# A nanobody against the N-terminal domain of a dATP/dGTP diphosphohydrolase

The most distinctive residue of the site was a glycine, set in a loop of the target and offering a partner nothing but backbone. The target was a dATP/dGTP diphosphohydrolase N-terminal domain-containing protein from Hyphomicrobiales, and the binder was a 126-residue nanobody.

Target sequence: MKSSSYLPRPRGFKHRSAGRDLCRENTIDPAANDEIAVDRFGEAMKAKLAVKREQGYGGWDDKEQCSAEHLSRLLREHVEKGDPVDVANFAMMLYQRGERIK

Starting nanobody: DVQLVESGGGLVQAGGSLRVSCAASGRTSSVSRMGWFRQAPGKEREFVAAIRLKSGRTYYADSVKGRFTISRDSAKNTVYLQMNSLKPEDTAVYYCAAIPKSGWYGVGDESDYLYWGQGTQVTVSS

This is the structural model for those sequences.
Amino acid sequence: MKSSSYLPRPRGFKHRSAGRDLCRENTIDPAANDEIAVDRFGEAMKAKLAVKREQGYGGWDDKEQCSAEHLSRLLREHVEKGDPVDVANFAMMLYQRGERIK
Amino acid sequence: DVQLVESGGGLVQAGGSLRVSCAASGRTSSVSRMGWFRQAPGKEREFVAAIRLKSGRTYYADSVKGRFTISRDSAKNTVYLQMNSLKPEDTAVYYCAAIPKSGWYGVGDESDYLYWGQGTQVTVSS
């Protein structure tokens, strides 16, 4: 992971190894923590989409073949099922298409 | 409306081969995927194979991989299932089915298929 190694230093990234001072309760930079969480969730999203491709799913980026209403219905169904990765992927599809949840 | 008609079923000895066909008619441009399901006596209907009509990408149930080949002839709106190395457990009614063009669908869930044929019997004798 750190073979690229220079940089994982976005602005606001806190010193990655420090944090043994007793007066600080959270040694992790909140912005870096958000970035790590989003990156991990993104990996879960990609892994789920790969499974779906092998199951024959596809075409979400073709607005003629896949309507915003259809994606929105699936999003709501998966909210009821409680699967956050599926919900996120449907939200991502709508976002990438410049569409709102219908 | 899309109508699907299967043909080519019959009796074949174990180890033999058979090709079944599915002719599509009507509003065939509304279909994105076509596939085959089968139902043996006393069993639930199960996925066998599917093809995405635009790309030609194919999908197979594990039980038939390497033995069955799905293909298409777009000029005739026809999909074929070539079944080789047949076993008695392949005995079933084989159904052609199709998924409408609009929507986010997989190929293995029969509830996503809107159009269905009446089926053709395949019997593999031992």
């Amino acid at each position: 992971m750190k073979s690229s190694s220079y940089l994982p230093r976005p602005r606001g990234f806190k010193h990655r190894s420090a944090g043994r001072d007793l007066c600080r309760e959270n040694t992790i930079d909140p912005a870096a923590n958000d970035e790590i969480a989003v990156d991990r969730f993104g990996e879960a999203m990609k892994a789920k989409l790969a499974v779906k491709r092998e199951q024959g799913y596809g075409g979400w980026d073709d607005k003629e073949q896949c309507s915003a209403e259809h994606l929105s219905r699936l999003l709501r169904e998966h909210v009821e099922k409680g699967d956050p990765v599926d919900v996120a992927n449907f939200a991502m599809m709508l976002y990438q298409r410049g569409e709102r949840i219908k | 409306d899309v109508q699907l008609v299967e043909s080519g079923g019959g009796l074949v000895q174990a180890g033999g081969s058979l090709r079944v066909s599915c002719a599509a008619s009507g509003r065939t441009s509304s279909v994105s995927r076509m596939g085959w399901f089968r139902q043996a006596p006393g069993k639930e209907r199960e996925f066998v194979a599917a093809i995405r009509l635009k790309s030609g990408r194919t999908y197979y149930a594990d039980s038939v991989k390497g033995r069955f080949t799905i293909s298409r002839d777009s000029a005739k709106n026809t999909v074929y299932l070539q079944m080789n190395s047949l076993k008695p457990e392949d005995t079933a009614v084989y159904y052609c089915a199709a998924i409408p063009k609009s929507g986010w669908y997989g190929v293995g869930d029969e509830s996503d298929y809107l159009y269905w044929g009446q089926g053709t019997q395949v019997t593999v004798s031992s």

All structures and changes in binding described here were computed, and none was checked by measurement. Numbering runs sequentially along each chain and follows no antibody scheme.

In the starting model, the binder's Arg33 and Arg52 hydrogen-bonded to the backbone of that glycine, Gly56. Trp104, in the binder's third recognition loop (CDR3), lay in a largely hydrophobic pocket nearby. A script made each new design from the best so far, called the template.

## R52Y, K101H and V107I

The binder's Arg52, in CDR2, bonded to target Gly56. In CDR3, Lys101 rested against target Gln65, while Val107 made a backbone hydrogen bond with target Gln55 and leaned on Gly56. The variant was predicted to perform worse than the template. It could not be placed reliably on the target, so contacts offered no explanation.

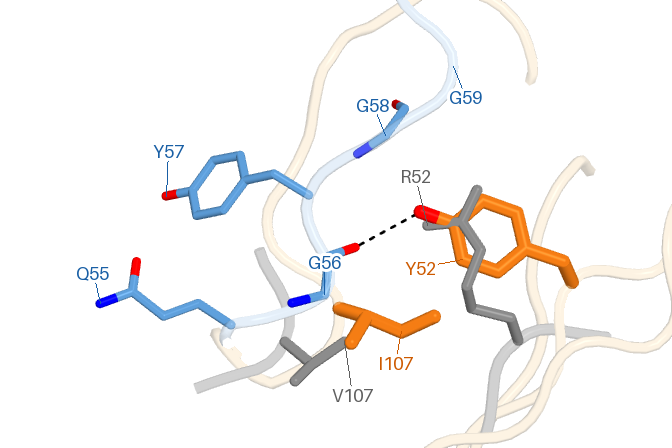
R52Y and V107I near target Gln55 to Gly59, with old side chains gray, new ones orange and target residues blue. Dashes in these pictures mark polar contacts in a single prediction; the description keeps to bonds found in a majority of the models.

## Y59D, G103P, Y105R and V107L

The binder's Tyr59, in CDR2, covered target Glu54 and Gly56, and its Tyr105 met target His70. Its Gly103 and Val107 paired with the backbones of target Gln65 and Gln55. Together the substitutions produced a large loss in predicted binding, with no dependable pose. Proline lacks an amide hydrogen and restricts the backbone, so it may have disturbed the pairing with Gln65.

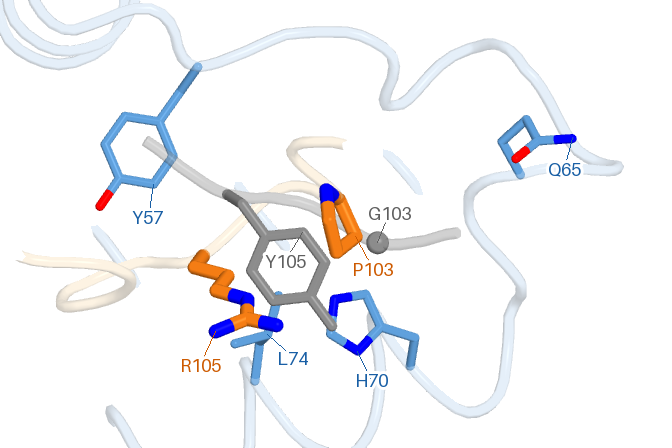
G103P and Y105R beside target Tyr57, Gln65, His70 and Leu74.

## R52L, G106L, V107L and D112L

The binder's Arg52 and Val107 bonded to the target loop, where its Gly106 grazed Gln55 to Tyr57 and its Asp112 grazed Tyr57. This design was computed to underperform the template by far, and its pose was uncertain. Leucine at 106 may have crowded a space suited to glycine.

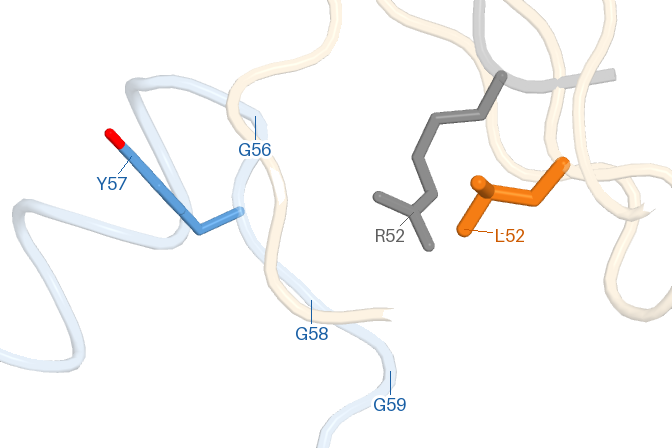
R52L beside target Gly56, Tyr57, Gly58 and Gly59.

## Y59R and S102T

The binder's Tyr59 lay against target Glu54 and Gly56, whereas its Ser102 only brushed target Glu64 and Gln65. Against the target, the variant was predicted to perform far worse than the template. No reliable complex emerged. Loss of the flat ring over the target loop was a plausible cause, though not isolated.

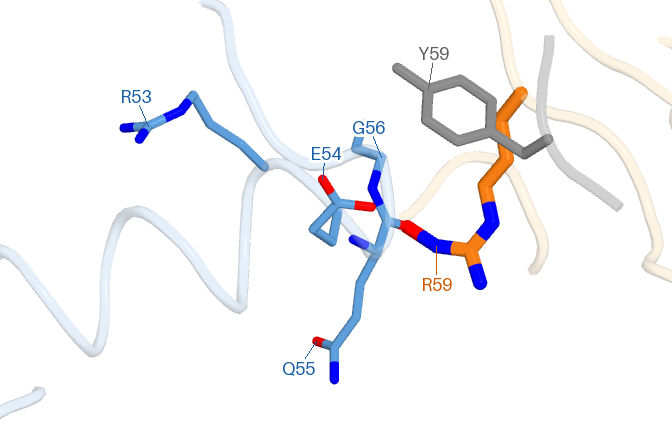
Y59R beside target Arg53, Glu54, Gln55 and Gly56.

## K101T and G103N

Both binder residues met target Gln65, Lys101 by packing and Gly103 through a backbone hydrogen bond. Introduced into the template, the pair produced a large loss in computed binding. The pose was unresolved, but position 103 may have needed glycine's small size to bring the backbones together.

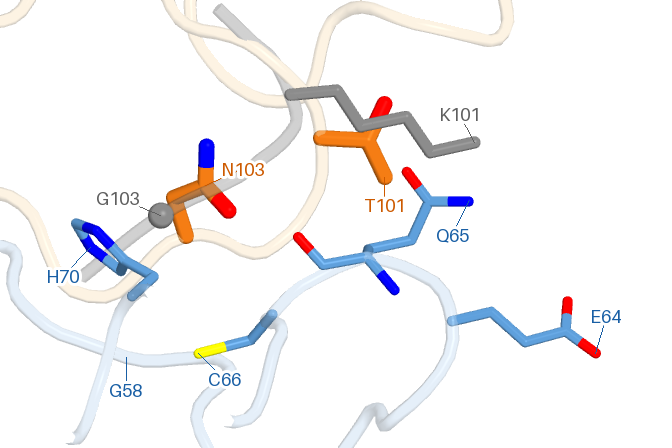
G103N and K101T near target Glu64, Gln65, Cys66 and His70.

## V31I, R33K and S102T

In the binder's CDR1, Val31 had no stable target contact and Arg33 bonded to target Gly56. Its Ser102 skimmed target Glu64 and Gln65. The design was predicted to outperform the template and replaced it. Lys33 kept the hydrogen bond, Thr102 remained marginal and Ile31 gained no partner, so the contacts did not explain the improvement.

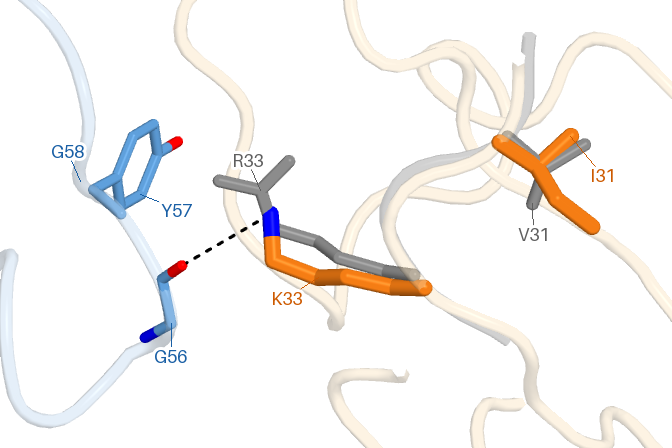
R33K and V31I with target Gly56, Tyr57 and Gly58.

## T28L, K33R, R52S and T102D

The binder's Thr28, in CDR1, had no regular partner. Its Lys33 and Arg52 bonded to target Gly56, and its Thr102 brushed target Glu64 and Gln65. The variant performed far worse than the template in the prediction and had no trustworthy pose. Aspartate at 102 may have been repelled by Glu64, among other possible causes.

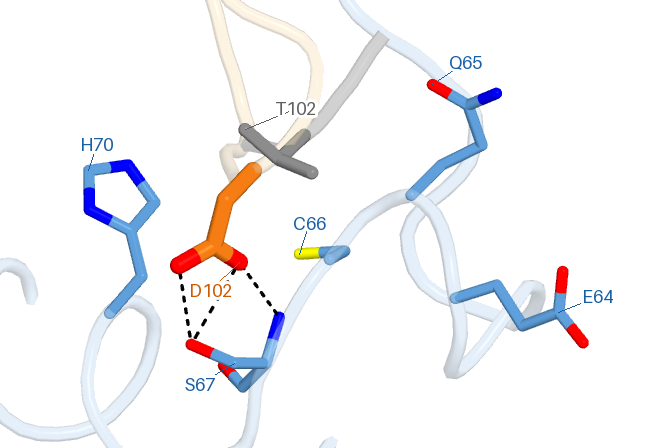
T102D near target Glu64 to Ser67 and His70.

## Y59K, Y105L, G106L and V107A

The binder's Tyr59 and Tyr105 rested on target Gly56 and His70, respectively. Its Gly106 skirted the target loop, and its Val107 paired with target Gln55. These substitutions brought a large loss in modelled binding and left the pose undefined. Removing aromatic surfaces and adding bulk at 106 could each have contributed.

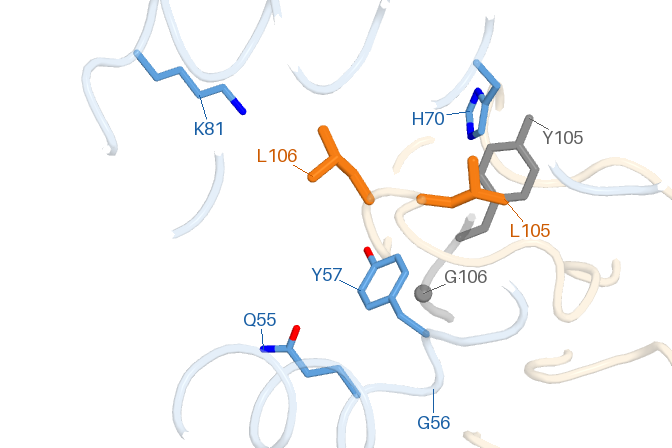
Y105L and G106L near target Gln55 to Tyr57, His70 and Lys81.

## R52G, Y59G and V107L

The binder's Arg52 and Tyr59 both engaged target Gly56, and its Val107 bonded to target Gln55. The design was predicted to fall far below the template. No convincing pose was found. The glycines probably stripped away packing surface and made CDR2 more flexible.

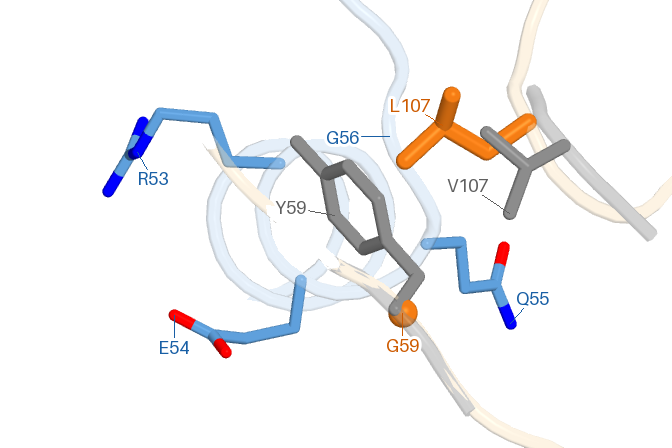
Y59G and V107L, laid onto the template's pose, beside target Arg53 to Gly56.

## T102S and G106S

Both binder residues made only glancing contact, Thr102 with target Glu64 and Gln65, and Gly106 with target Gln55 to Tyr57. The variant was computed to perform far worse than the template and could not be positioned with confidence. Because the starting complex had accommodated Ser102, suspicion fell on G106S. A glycine can shape a loop while touching very little.

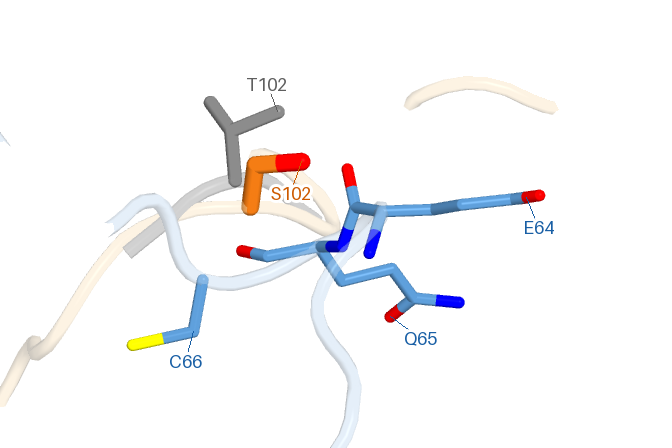
T102S, laid onto the template's pose, beside target Glu64, Gln65 and Cys66.

## R52K, S55D, T102I and W104Y

The binder's Trp104 sat among target Leu49, Lys52, Tyr57, Gly58, Trp60, Leu74, Phe90 and Met93, its backbone bonded to His70. Binder Arg52 bonded to target Gly56, binder Ser55 in CDR2 had no lasting contact, and Thr102 brushed target Glu64 and Gln65. The substitutions produced a gain in predicted binding, and this design became the template.

Tyr104 no longer reached target Leu49 or Lys52 but kept the other pocket contacts and the His70 bond. Ile102 now packed against target Gln65, while the binder's Lys52 and Asp55 had no steady partners. The hydrogen bond from position 52 was thus dispensable here. Better packing at 102 may have helped, although no substitution could be credited alone.

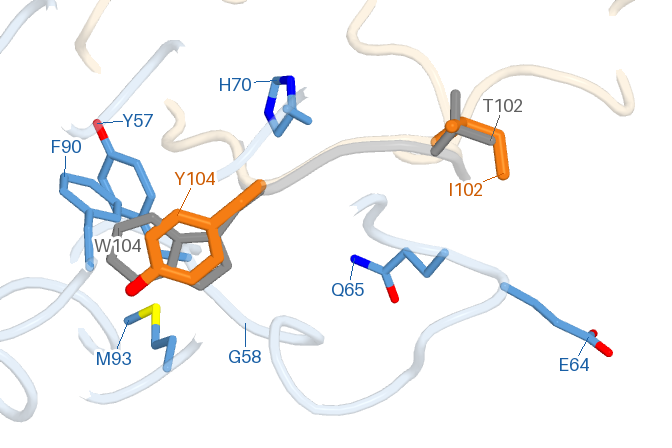
W104Y and T102I among target Tyr57, Gln65, His70, Phe90 and Met93.

## M34T, Y105I, D112N and L114A

The binder's Tyr105 lay on target His70 and its Asp112 grazed target Tyr57, while its Met34 (CDR1) and Leu114 (CDR3) made no consistent contact. The design was predicted to underperform the template. Ile105 still met His70, but Asn112 lost touch, and both the Lys33 hydrogen bond and the Ile102 packing disappeared. The bond to target His70 passed from binder Tyr104 to Gly103, and Tyr104 paired with target Gly58 instead, suggesting that CDR3 had settled less favorably.

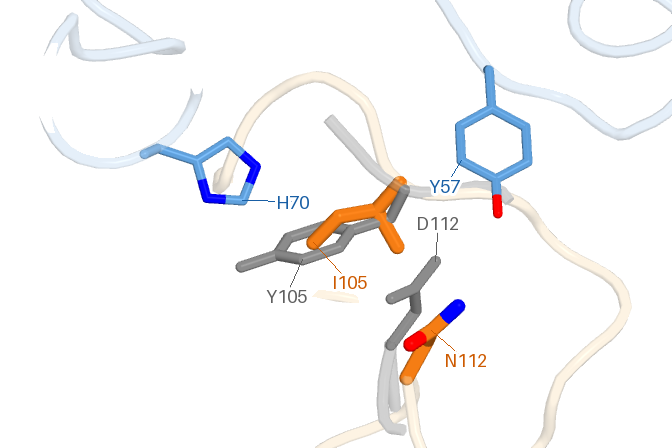
Y105I and D112N beside target Tyr57 and His70.

## Y59W and Y104R

The binder's Tyr59 now covered target Glu54 to Gly56, and its Tyr104 occupied the pocket. The variant was predicted to perform far worse than the template, with no secure pose. Burying arginine's charge near target Leu74 and Phe90 would probably have been costly, and the larger ring at 59 may also have fitted poorly.

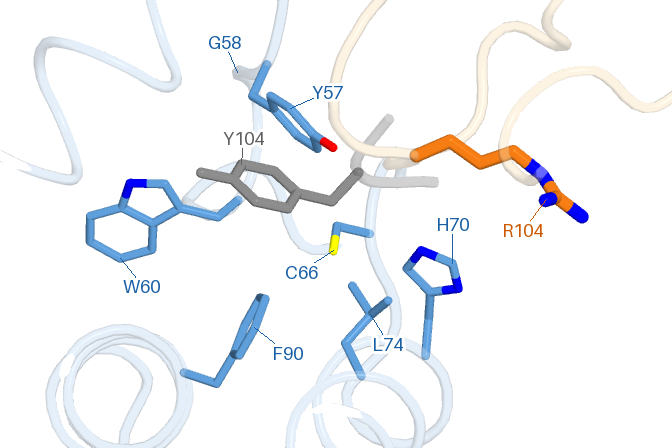
Y104R, laid onto the template's pose, among target Tyr57, Trp60, His70, Leu74 and Phe90.

## I102Y, G103Y, Y104I and V107N

The binder's Ile102 and Gly103 held target Gln65, its Tyr104 lay in the pocket, and its Val107 paired with target Gln55. Replacing them produced a large loss in computed binding. Without a credible pose the cause remained open, but crowding at 103 and loss of the ring at 104 were both plausible.

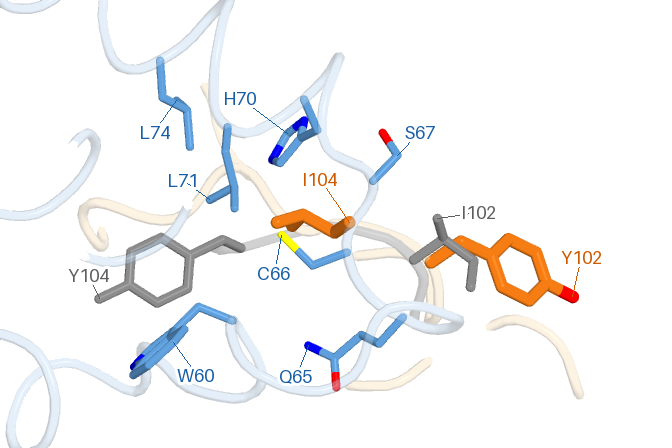
Y104I and I102Y, laid onto the template's pose, near target Trp60, Gln65, His70 and Leu74.

## R57Q, Y104F and G106I

The binder's Arg57, in CDR2, formed a salt bridge with target Glu54. Its Tyr104 occupied the pocket, and its Gly106 skirted the target loop. In the calculation, the design underperformed the template by a wide margin and gave no reliable pose. Phenylalanine preserved the ring, so the lost charge at 57 or the branching at 106 seemed likelier causes, though the missing hydroxyl could have mattered.

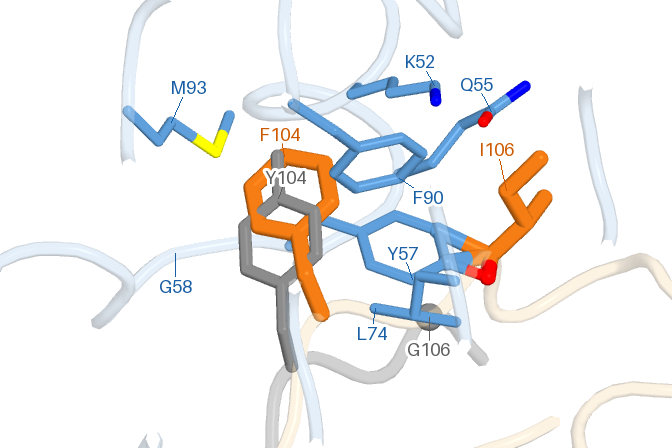
Y104F and G106I near target Gln55, Tyr57, Leu74, Phe90 and Met93.

## S32D and M34I

Neither Ser32 nor Met34, both in the binder's CDR1, touched the target consistently. The variant was predicted to perform better than the template and was carried forward. Asp32 and Ile34 likewise made no steady contact, leaving the gain unexplained. Position 34 usually faces a nanobody's core, so an indirect effect on neighboring Lys33 was conceivable.

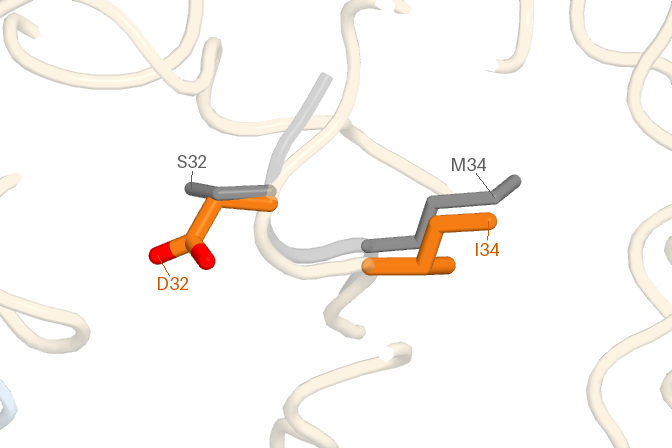
S32D and M34I, with no target residue near enough to be drawn.

## G106W and D112F

The binder's Gly106 lightly touched target Gln55 and Tyr57, and its Asp112 grazed the same tyrosine. The two aromatic substitutions produced a large loss in predicted binding, and the complex could not be modelled with confidence. As with leucine, serine and isoleucine, a side chain at 106 may have lacked room or distorted the loop.

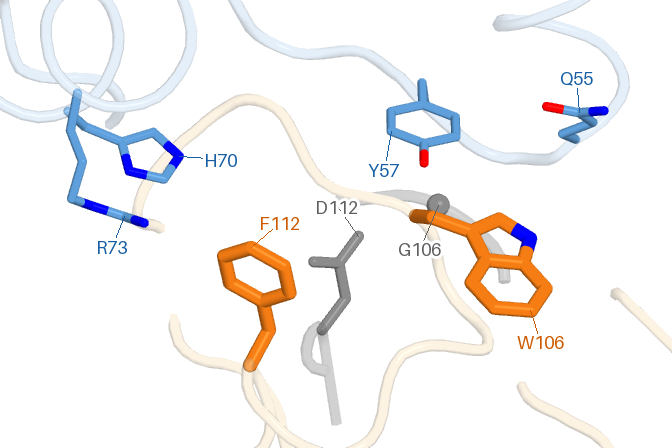
G106W and D112F near target Gln55, Tyr57, His70 and Arg73.

## K54S and I102N

The binder's Lys54, in CDR2, had no stable partner, while its Ile102 pressed against target Gln65. The design was computed to underperform the template. Ser54 made no steady contact, Asn102 scarcely reached Gln65, and binder Gly103 lost a hydrogen bond to that residue. This suggested that isoleucine's packing had also steadied the adjacent backbone.

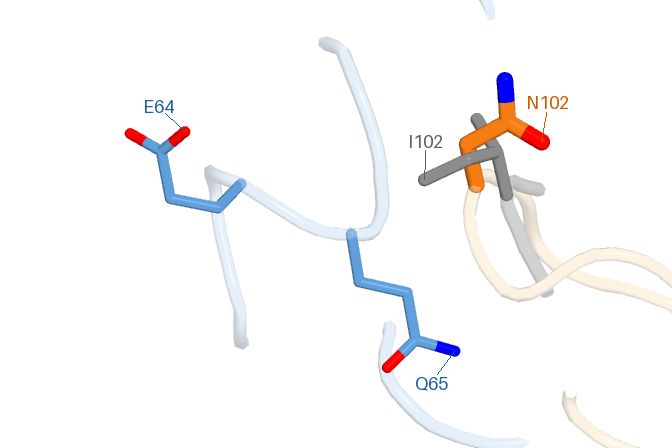
I102N beside target Glu64 and Gln65.

## K101L and D112W

In this template, the binder's Lys101 and Asp112 only brushed target Gln65 and Tyr57, respectively. The variant was predicted to perform far worse than the template. Leu101 packed against Gln65 and Trp112 against target His70, but binder Tyr105 lost its contact with His70 and Gly103 lost a hydrogen bond to Gln65. The new contacts apparently displaced more useful ones.

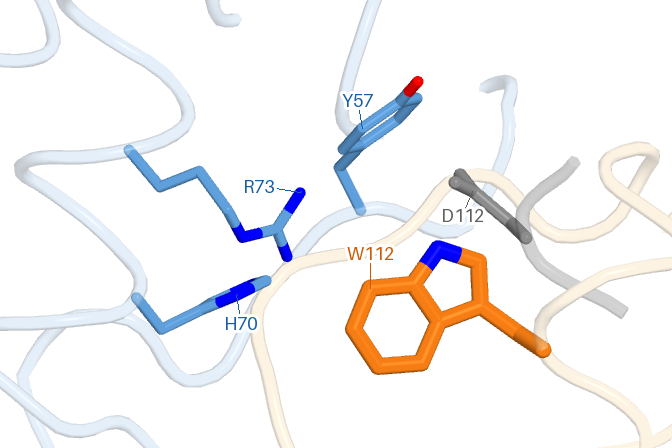
D112W beside target Tyr57, His70 and Arg73.

## The resulting nanobody

The best design was the template established by S32D and M34I. Relative to the start it carried V31I, S32D, R33K, M34I, R52K, S55D, S102I and W104Y. Its predicted binding was far better than that of the starting nanobody, and its interface was modelled with moderate confidence.

Final sequence: DVQLVESGGGLVQAGGSLRVSCAASGRTSSIDKIGWFRQAPGKEREFVAAIKLKDGRTYYADSVKGRFTISRDSAKNTVYLQMNSLKPEDTAVYYCAAIPKIGYYGVGDESDYLYWGQGTQVTVSS

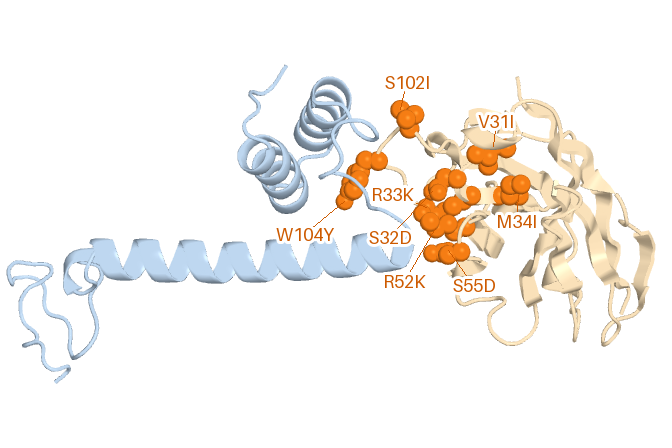
The whole final complex, with the target pale blue, the binder pale orange and side chains that differ from the start as orange spheres.

## What the target asked of a binder

The predictions favored an aromatic residue at binder position 104, tyrosine in the best design, in the pocket lined by target Tyr57, Trp60, Leu74, Phe90 and Met93. Around it they favored hydrophobic Ile102 against target Gln65, Tyr105 on target His70, and backbone pairing from Gly103 and Val107 to target Gln65 and Gln55. Along the target's Glu54 to Gly56 stretch, the best design kept a flat ring at binder position 59, a salt bridge from Arg57 and a hydrogen bond from Lys33.

The predictions disfavored designs that replaced the binder's Gly103, Gly106, Tyr59 or Val107, put a charge in the pocket, placed asparagine or aspartate at 102, or added bulk at 112. Since every substitution came with others, these preferences remained inferences. Together they pointed to a close backbone fit around an aromatic anchor, with added hydrophobic surface favored only where it left that fit intact.